Designing a helical minibinder against a GPW/gp25 family protein

The target is a GPW/gp25 family protein from Moraxellaceae, and the sequence used here may be just one domain of it. Its site combines a helical face with a neighboring strand.

Target sequence: MIGMSRTTGRSIDDATPYLLHIRQSIQDILTTLVGTRICRRNYGSIVPDLIDQPCNEATKVRLFSATATALIRFEPRVKISKIQIIKFEDVGIWELELVGTTTFNQRVINYVDRFELRAAA

Starting binder, 71 residues: SSESEEELEEEIEQIYRFLKQLYQFYKEMAKNAKDPEEREEIEEEYYEAYADLMEMMLEKMAELAEEEEDD

Predicted complex (target, then binder):
């Protein structure tokens, strides 16, 4: 870390690596179709199948449920309290916004992140 | 143990919050439906999503009841 400027010892309490790992884990859950892992056949979600379907309001309802259940099962470090679903019809991209909390070094941290999901080309 | 019970209680509360959000989400989607067929499809998906979340919540509640008996 030569040449990096730091003003305090707050880098010791930096949650960025922890939050990045959570983001990576959630991305993996949302992009891994359930039943495709040999050793963990229940791991993942049906989200990959859902984002290939035509955009409509019924698909959004199904996507909400699939996301909620998969996160409860496979990413317990974050307690999600809100899921928002956005579809970009002109470009075939779904966006999920997840809001909740996580705990890092005995401190509760607000968690907000957005995930871009693309229909298979 | 009391740690396992606390985790189960938190998961149950999280599912309950998702059930409330699902209902609000359904109301908004149904309001924006283009025709009666789309509205019916939205209702069917809502029922299925509700059943999935409710089943998960009931499983966690049963696990919690077993943990309380072991105490």
């Amino acid at each position: 870390m030569i040449g990096m400027s730091r003003t305090t010892g707050r880098s010791i309490d930096d949650a960025t690596p922890y939050l990045l790992h959570i983001r990576q884990s959630i991305q993996d859950i949302l992009t891994t179709l359930v039943g495709t892992r040999i050793c963990r056949r229940n791991y993942g979600s049906i989200v990959p199948d859902l984002i290939d379907q035509p955009c409509n309001e019924a698909t959004k309802v199904r996507l909400f449920s699939a996301t909620a259940t998969a996160l409860i099962r496979f990413e317990p470090r974050v307690k999600i309290s809100k899921i928002q679903i956005i579809k970009f019809e002109d470009v075939g991209i779904w966006e999920l916004e997840l809001v909740g909390t996580t705990t890092f070094n005995q401190r509760v941290i607000n968690y907000v992140d957005r995930f871009e999901l693309r229909a298979a080309a | 143990s009391s740690e396992s019970e606390e985790e189960l209680e938190e998961e149950i509360e999280q599912i309950y919050r998702f059930l409330k959000q699902l209902y609000q989400f359904y109301k908004e989607m149904a309001k924006n439906a283009k025709d009666p067929e789309e509205r019916e499809e939205i209702e069917e998906e809502y029922y299925e999503a509700y059943a999935d979340l409710m089943e998960m919540m009931l499983e966690k509640m049963a696990e919690l009841a077993e943990e309380e008996e072991d105490d």

The helical face runs from target Glu57 to Arg73, and the strand from Lys79 to Ile83. The binder's first helix lays Phe18, Leu22 and Phe25 against target Phe64, while its second brings Glu45 to target Arg62 and Met56 to target Thr69, Ile72 and Arg73. All structures and outcomes here come from computer prediction, and none has been measured in an assay. Edits always refer to the binder, and each design is compared with the parent sequence, meaning the best one so far.

Per the model, L22W with F25Y probably impairs recognition of the target severely. In the parent sequence, both first-helix positions lean on target Phe64, and Phe25 also reaches the target's Lys60, Val61 and Ile85. The variant has no reliable placement on the target. A bulky indole and an added hydroxyl may crowd this patch, though either edit could be responsible.

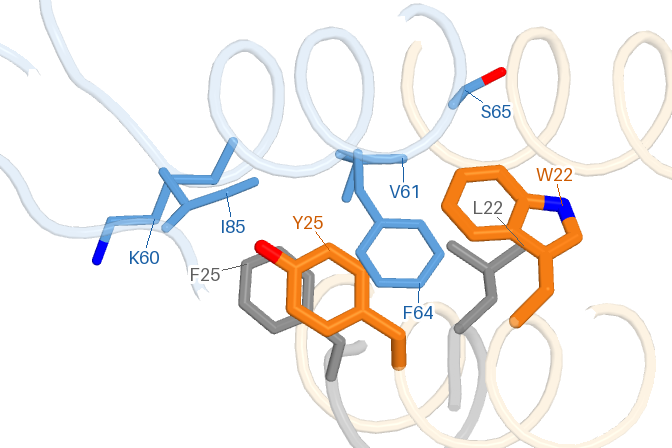
L22W and F25Y near target Lys60, Val61, Phe64 and Ile85, with old side chains gray, new ones orange and target residues blue. In every panel, a dashed line is a polar contact in that particular model; some don't hold up in repeat predictions, and the text doesn't count them.

With F18D and L22I, predicted binding falls far short of the parent sequence. Binder Phe18 sits among the target's Phe64, Ala68, Ile72, Ile80 and Ile83, and again the variant finds no convincing way to dock. Burying a carboxylate among such greasy side chains is costly, so I suspect the aspartate more than the conservative isoleucine.

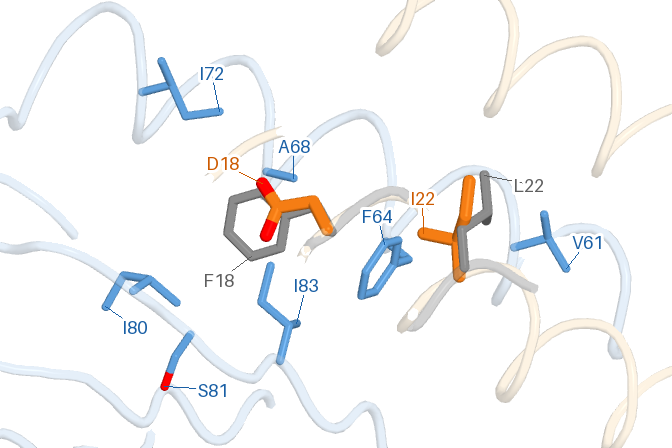
F18D and L22I laid onto the earlier design's pose, near target Phe64, Ala68, Ile72, Ile80 and Ile83.

The design with R17M and E45D is predicted to bind as strongly as the parent sequence. Binder Met17 rests against target Ser81, which the arginine only grazed. On the second helix, the shorter Asp45 stays in touch with target Ala58 and Arg62, but gives up target Val61 and the salt bridge to Arg62. That bridge may be dispensable, or the methionine may compensate. Neither edit is kept.

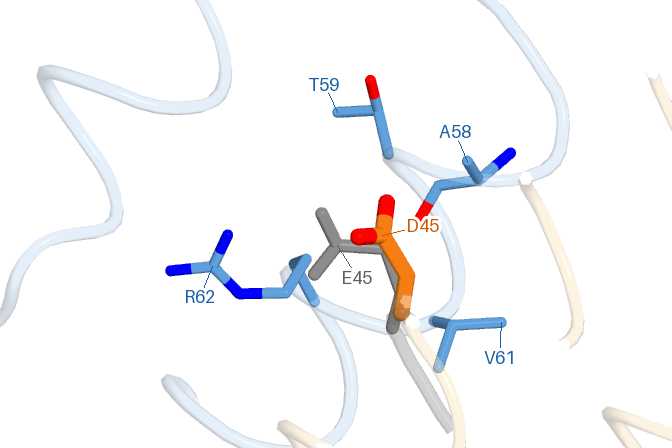
E45D beside target Ala58, Val61 and Arg62.

Relative to the parent sequence, Q21R with E41V is predicted to bind worse. Binder Gln21 touches target Phe64 and Lys82 and hydrogen-bonds to the strand backbone at Ser81 and Ile83. Arginine keeps only Ser81, and its charge may be unwelcome near the target's Lys82. Binder Val41 also has less contact with target Ala58 than the glutamate did, so both edits could contribute.

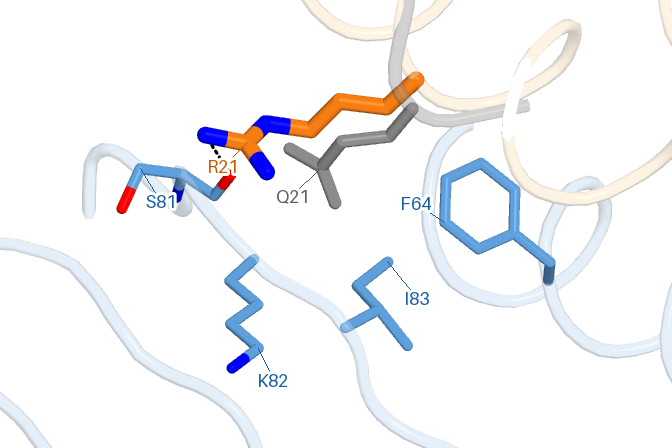
Q21R beside target Phe64, Ser81, Lys82 and Ile83.

Carrying E10A and M29S, the binder is expected to attach more firmly. Binder Met29 spans the target's Glu57, Lys60 and Val61, whereas serine touches only Glu57 and hydrogen-bonds to it. A small hydroxyl plausibly suits this charged end of the site better. Binder Ala10 gives up a faint contact with target Lys79, and its share of the gain is unknown. Both edits enter the parent sequence.

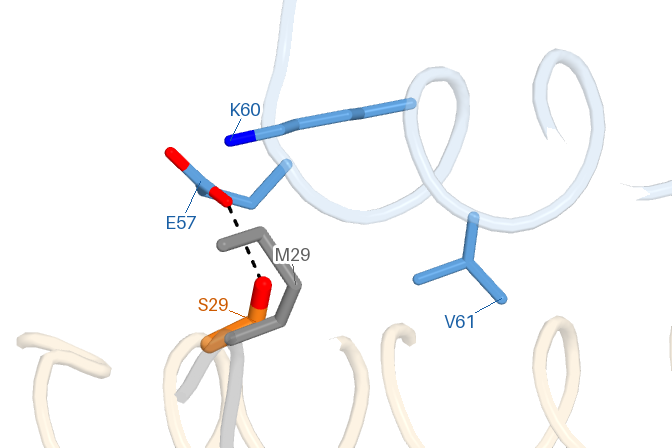
M29S beside target Glu57, Lys60 and Val61.

Introduced into this parent sequence, Q21Y and E38R produce a large loss in predicted binding. Binder Tyr21 lies against target Phe64, Ser81 and Lys82, but without glutamine's backbone hydrogen bonds, and its rigid ring may fit the strand poorly. On the second helix, Arg38 loses the glutamate's slight touch on target Glu57, and binder Glu41 comes away from target Ala58.

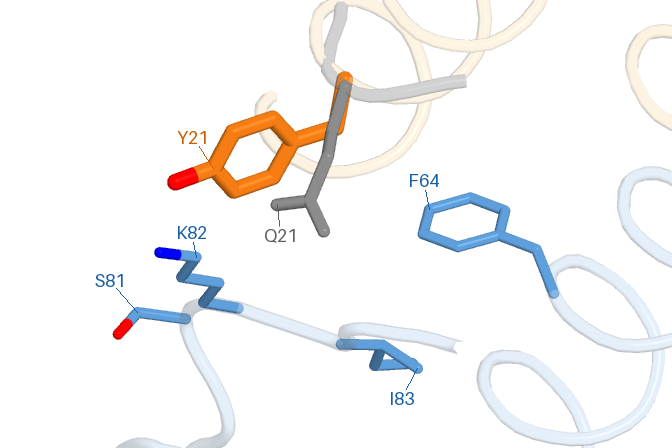
Q21Y beside target Phe64, Ser81, Lys82 and Ile83.

According to the model, Q14M with D71Q probably leaves recognition intact. Binder Gln14 touches target Ile72 and hydrogen-bonds to the backbone of target Ile80. Methionine trades that bond for nonpolar contact spread over the target's Ile72, Lys79 and Ile80, apparently an even exchange. Position 71, at the binder's tail, has no lasting contact either way. The parent sequence stays.

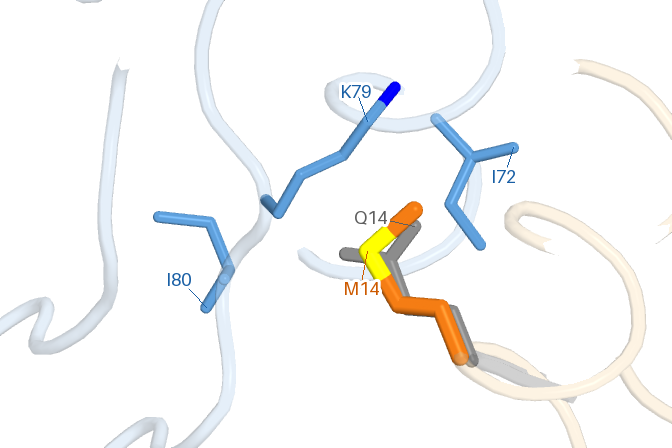
Q14M beside target Ile72, Lys79 and Ile80.

The E38D and A49H design underperforms the parent sequence in predicted binding. Binder Ala49, on the second helix, meets target Val61, while histidine instead touches and hydrogen-bonds to target Ser65. Binder Leu53 loses target Thr69, so the ring may be wedging the helices apart. Binder Asp38 also drops the marginal contact with target Glu57.

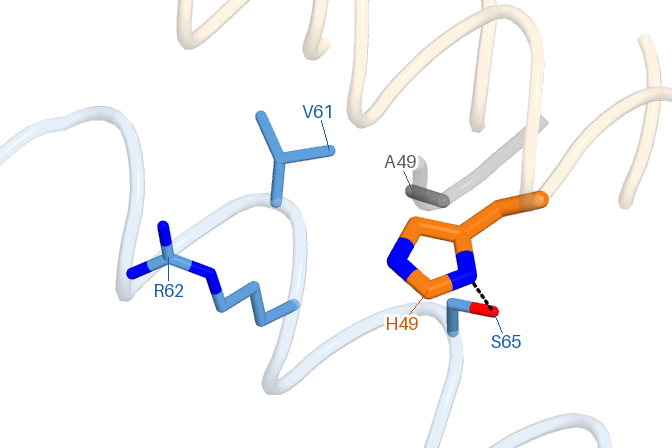
A49H beside target Val61, Arg62 and Ser65.

With S29R and Y46L, the binder is modelled as binding much less strongly. Binder Arg29 still touches target Glu57, but loses serine's hydrogen bond and forms no salt bridge. Binder Leu46 gives up tyrosine's light touch on target Val61. Nearby contacts go too: binder Phe25 with target Ile85, binder Glu41 with target Ala58, and binder Ile42 with target Glu57. Either edit could be unsettling this end of the interface.

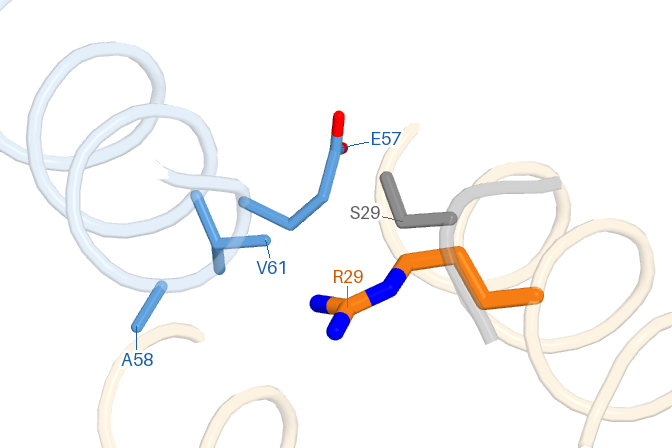
S29R beside target Glu57, Ala58 and Val61.

F18I with Q21M is predicted to bind about the same as the parent sequence. Binder Ile18 keeps target Phe64, Ala68 and Ile72 but no longer reaches Ile80 or Ile83 on the strand. Binder Met21 lies along target Phe64, Ser81 and Lys82 without hydrogen bonds. So glutamine's bonds look replaceable, and a slender, neutral side chain may matter more there. Neither edit is carried forward.

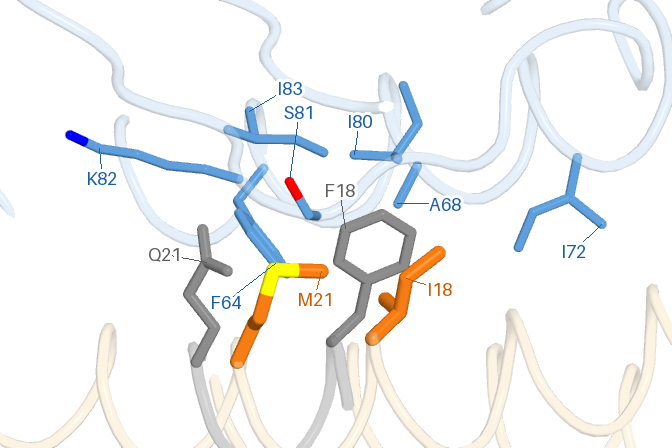
F18I and Q21M near target Phe64, Ala68, Ile72 and the strand from Ile80 to Ile83.

With N32K and A49G, the binder is expected to hold the target more firmly. Binder Asn32 has no regular partner, but lysine reaches from the first helix to form a salt bridge with target Glu57, despite the like charge of target Lys60 nearby. Binder Gly49 leaves target Val61 and only skims Arg62 and Ser65, perhaps letting the helices sit closer. The credit cannot be divided, and both edits join the parent sequence.

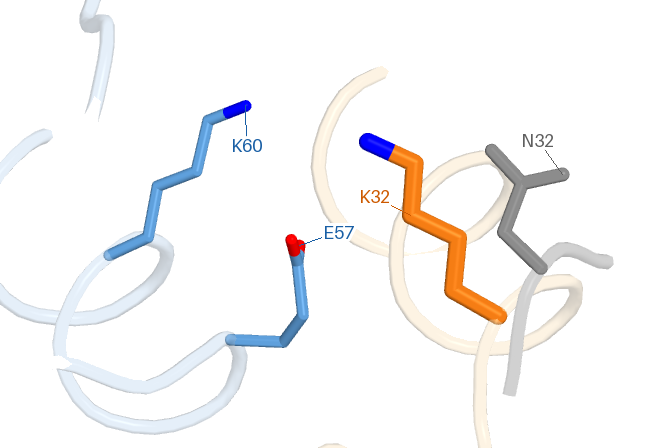
N32K beside target Glu57 and Lys60.

Adding I15M and L53F produces a loss in predicted binding. Binder Met15 makes fuller contact with target Ile72 than isoleucine does. Binder Phe53 spreads over target Ser65, Ala68 and Thr69, where leucine meets only Thr69. The contacts alone don't explain the loss, although an aromatic ring may be too bulky against these small residues.

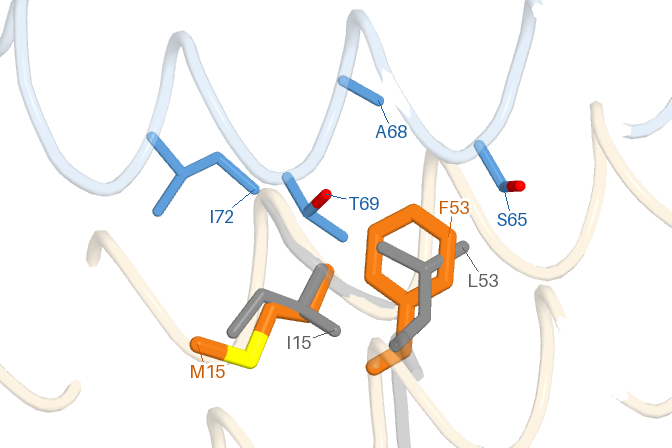
I15M and L53F near target Ser65, Ala68, Thr69 and Ile72.

Per the model, F25K with Y46I probably does severe damage to recognition. In the parent sequence, binder Phe25 rests on target Lys60, Phe64 and Ile85, and binder Tyr46 brushes target Val61. The variant has no dependable bound arrangement. Lysine would put a positive charge on a greasy patch beside the target's own lysine. Still, this design and the Y46L one both remove Tyr46, which might support the binder's fold.

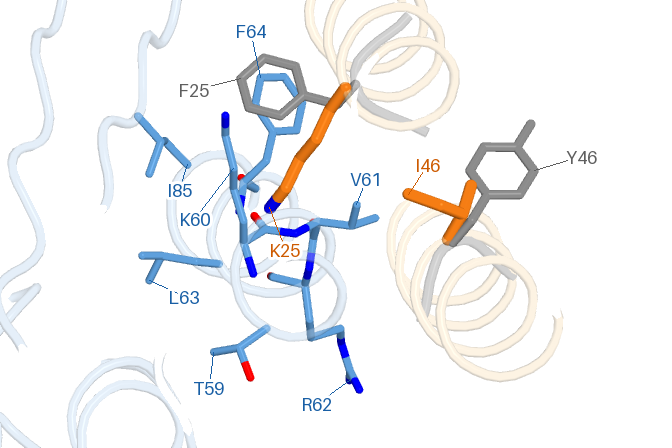
F25K and Y46I laid onto the earlier design's pose, near target Lys60, Val61, Phe64 and Ile85.

The G49N and D52Y design falls well below the parent sequence in predicted binding. Binder Asn49 gains a hydrogen bond to target Ser65. Binder Tyr52 abandons aspartate's salt bridge with target Arg62, instead touching target Thr69 and hydrogen-bonding to Arg73. Binder Glu48 also loses target Arg62, and binder Gln14 shifts from target Ile72 to Ile80. The new bonds seemingly cannot pay for the added bulk and lost charge pairing.

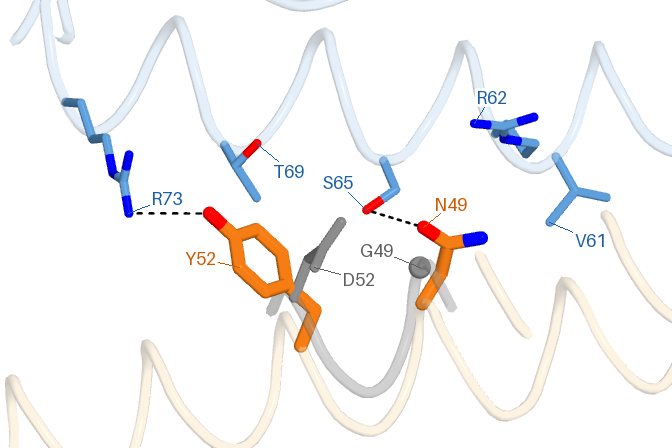
G49N and D52Y near target Arg62, Ser65, Thr69 and Arg73.

The design with F25L and M56L is predicted to bind more strongly than the parent sequence. Binder Leu25 keeps target Lys60 and Phe64 and trades Ile85 for Val61. Binder Leu56 meets the same target Thr69, Ile72 and Arg73 as methionine, while binder Leu53 moves from target Thr69 to Ser65. Leucine is compact and favors helices, which could help at either position. Both edits are carried forward.

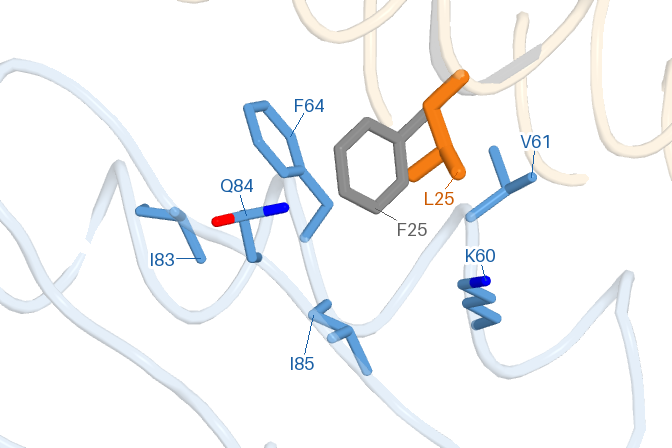
F25L beside target Lys60, Val61, Phe64 and Ile85.

Against the updated parent sequence, F18I with I42V is expected to bind about the same. Binder Ile18 holds only target Phe64 and Ile83, but binder Gln14 picks up target Lys79 and Ile80, possibly compensating. Binder Val42 keeps isoleucine's contacts with target Glu57 and Ala58. Binder Glu38 gains target Asn56, while binder Lys32 loses its salt bridge. The edits are not kept.

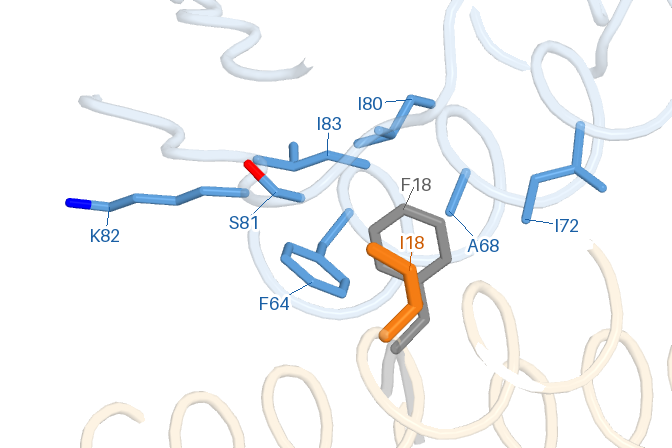
F18I among target Phe64, Ala68, Ile72, Ile80 and Ile83.

Carrying F18I and P36E, the binder is expected to attach with equal firmness. Position 36, on the second helix, has no persistent target contact as either residue, so this is a fairly clean look at Ile18. It again keeps target Phe64 and Ile83 while binder Gln14 takes up target Lys79 and Ile80. Binder Leu53 regains target Thr69 and binder Leu56 loses target Arg73. An aromatic ring appears optional at 18, and the parent sequence is unchanged.

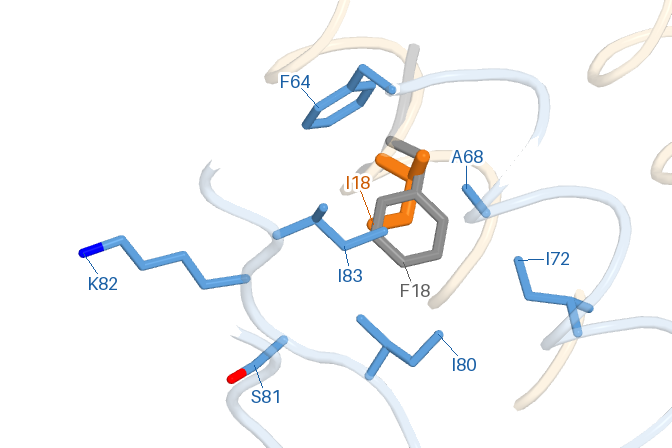
F18I with target Phe64, Ala68, Ile72 and the strand from Ile80 to Ile83.

Introducing F18M and L22I produces no net change in predicted binding. Binder Met18 keeps target Phe64, Ala68 and Ile83 but loses Ile72 and Ile80, and binder Ile22 adds target Val61 to its Phe64 contact. Neither edit is kept. Since L22I is tolerated here, aspartate looks the likelier cause of the earlier F18D and L22I result, although the parent sequence has changed since.

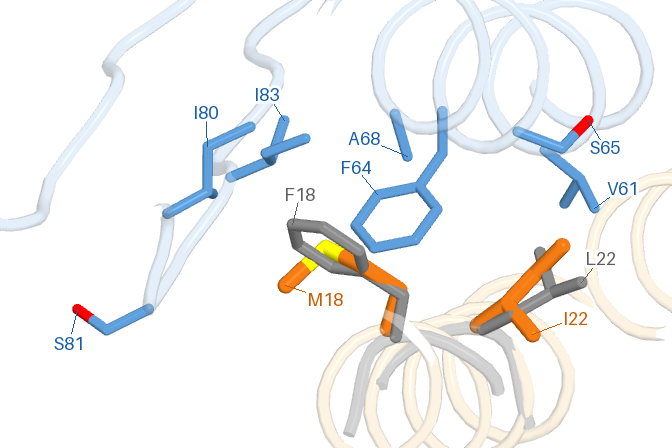
F18M and L22I near target Val61, Phe64, Ala68, Ile80 and Ile83.

Per the model, G49Q with E59P probably impairs recognition. Binder Gln49 touches target Val61, Arg62 and Ser65 and hydrogen-bonds to Ser65, but binder Glu45 loses target Ala58 and binder Glu48 loses target Arg62. Binder Pro59 removes glutamate's salt bridge with target Arg73 and may also kink the second helix. Either edit could account for the decline.

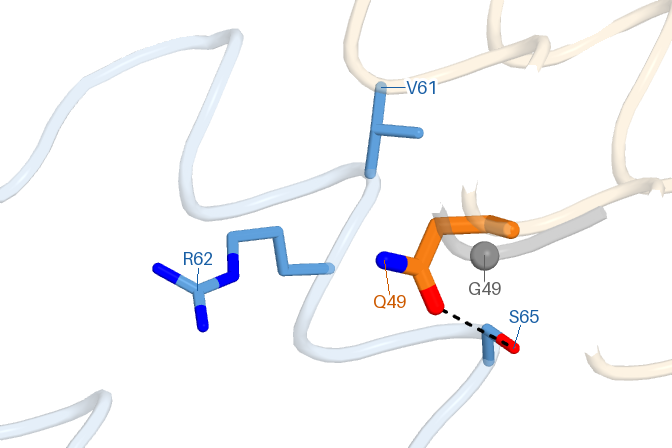
G49Q beside target Val61, Arg62 and Ser65.

The best design overall therefore carries E10A, F25L, M29S, N32K, A49G and M56L. It is predicted to bind far better than the starting binder, with a confidently modelled interface.

Final sequence: SSESEEELEAEIEQIYRFLKQLYQLYKESAKKAKDPEEREEIEEEYYEGYADLMELMLEKMAELAEEEEDD

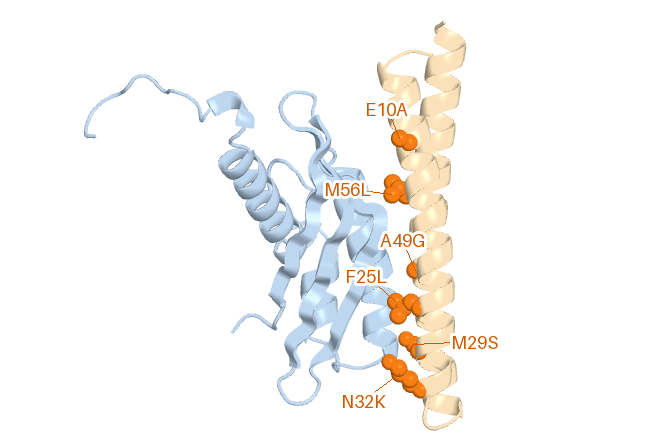
The whole final complex, with the target pale blue, the binder pale orange and side chains that differ from the start as orange spheres.

So what does this target want? Edits came in pairs, so these preferences are inferences, but the predictions favor a nonpolar core of binder positions 18, 22 and 25 around target Phe64. Phenylalanine, isoleucine or methionine serves at 18, leucine or isoleucine at 22, and leucine or phenylalanine at 25. They disfavor charge in this core, and the bulkier pairing of Trp22 with Tyr25. Along the target's strand, they favor glutamine or methionine at binder positions 14 and 21, and disfavor arginine or tyrosine at 21.

Around the core, the predictions favor matching the target's charges: binder Ser29 and Lys32 for target Glu57, binder Asp52 and an acidic residue at 45 for target Arg62, and binder Glu59 for target Arg73. On the second helix they favor leucine at 53 and 56, keeping Tyr46, and glycine or alanine at 49. Histidine, asparagine and glutamine at 49 each gain a hydrogen bond to target Ser65, yet each belongs to a design predicted to bind worse, so the model seems to prefer leaving that spot small.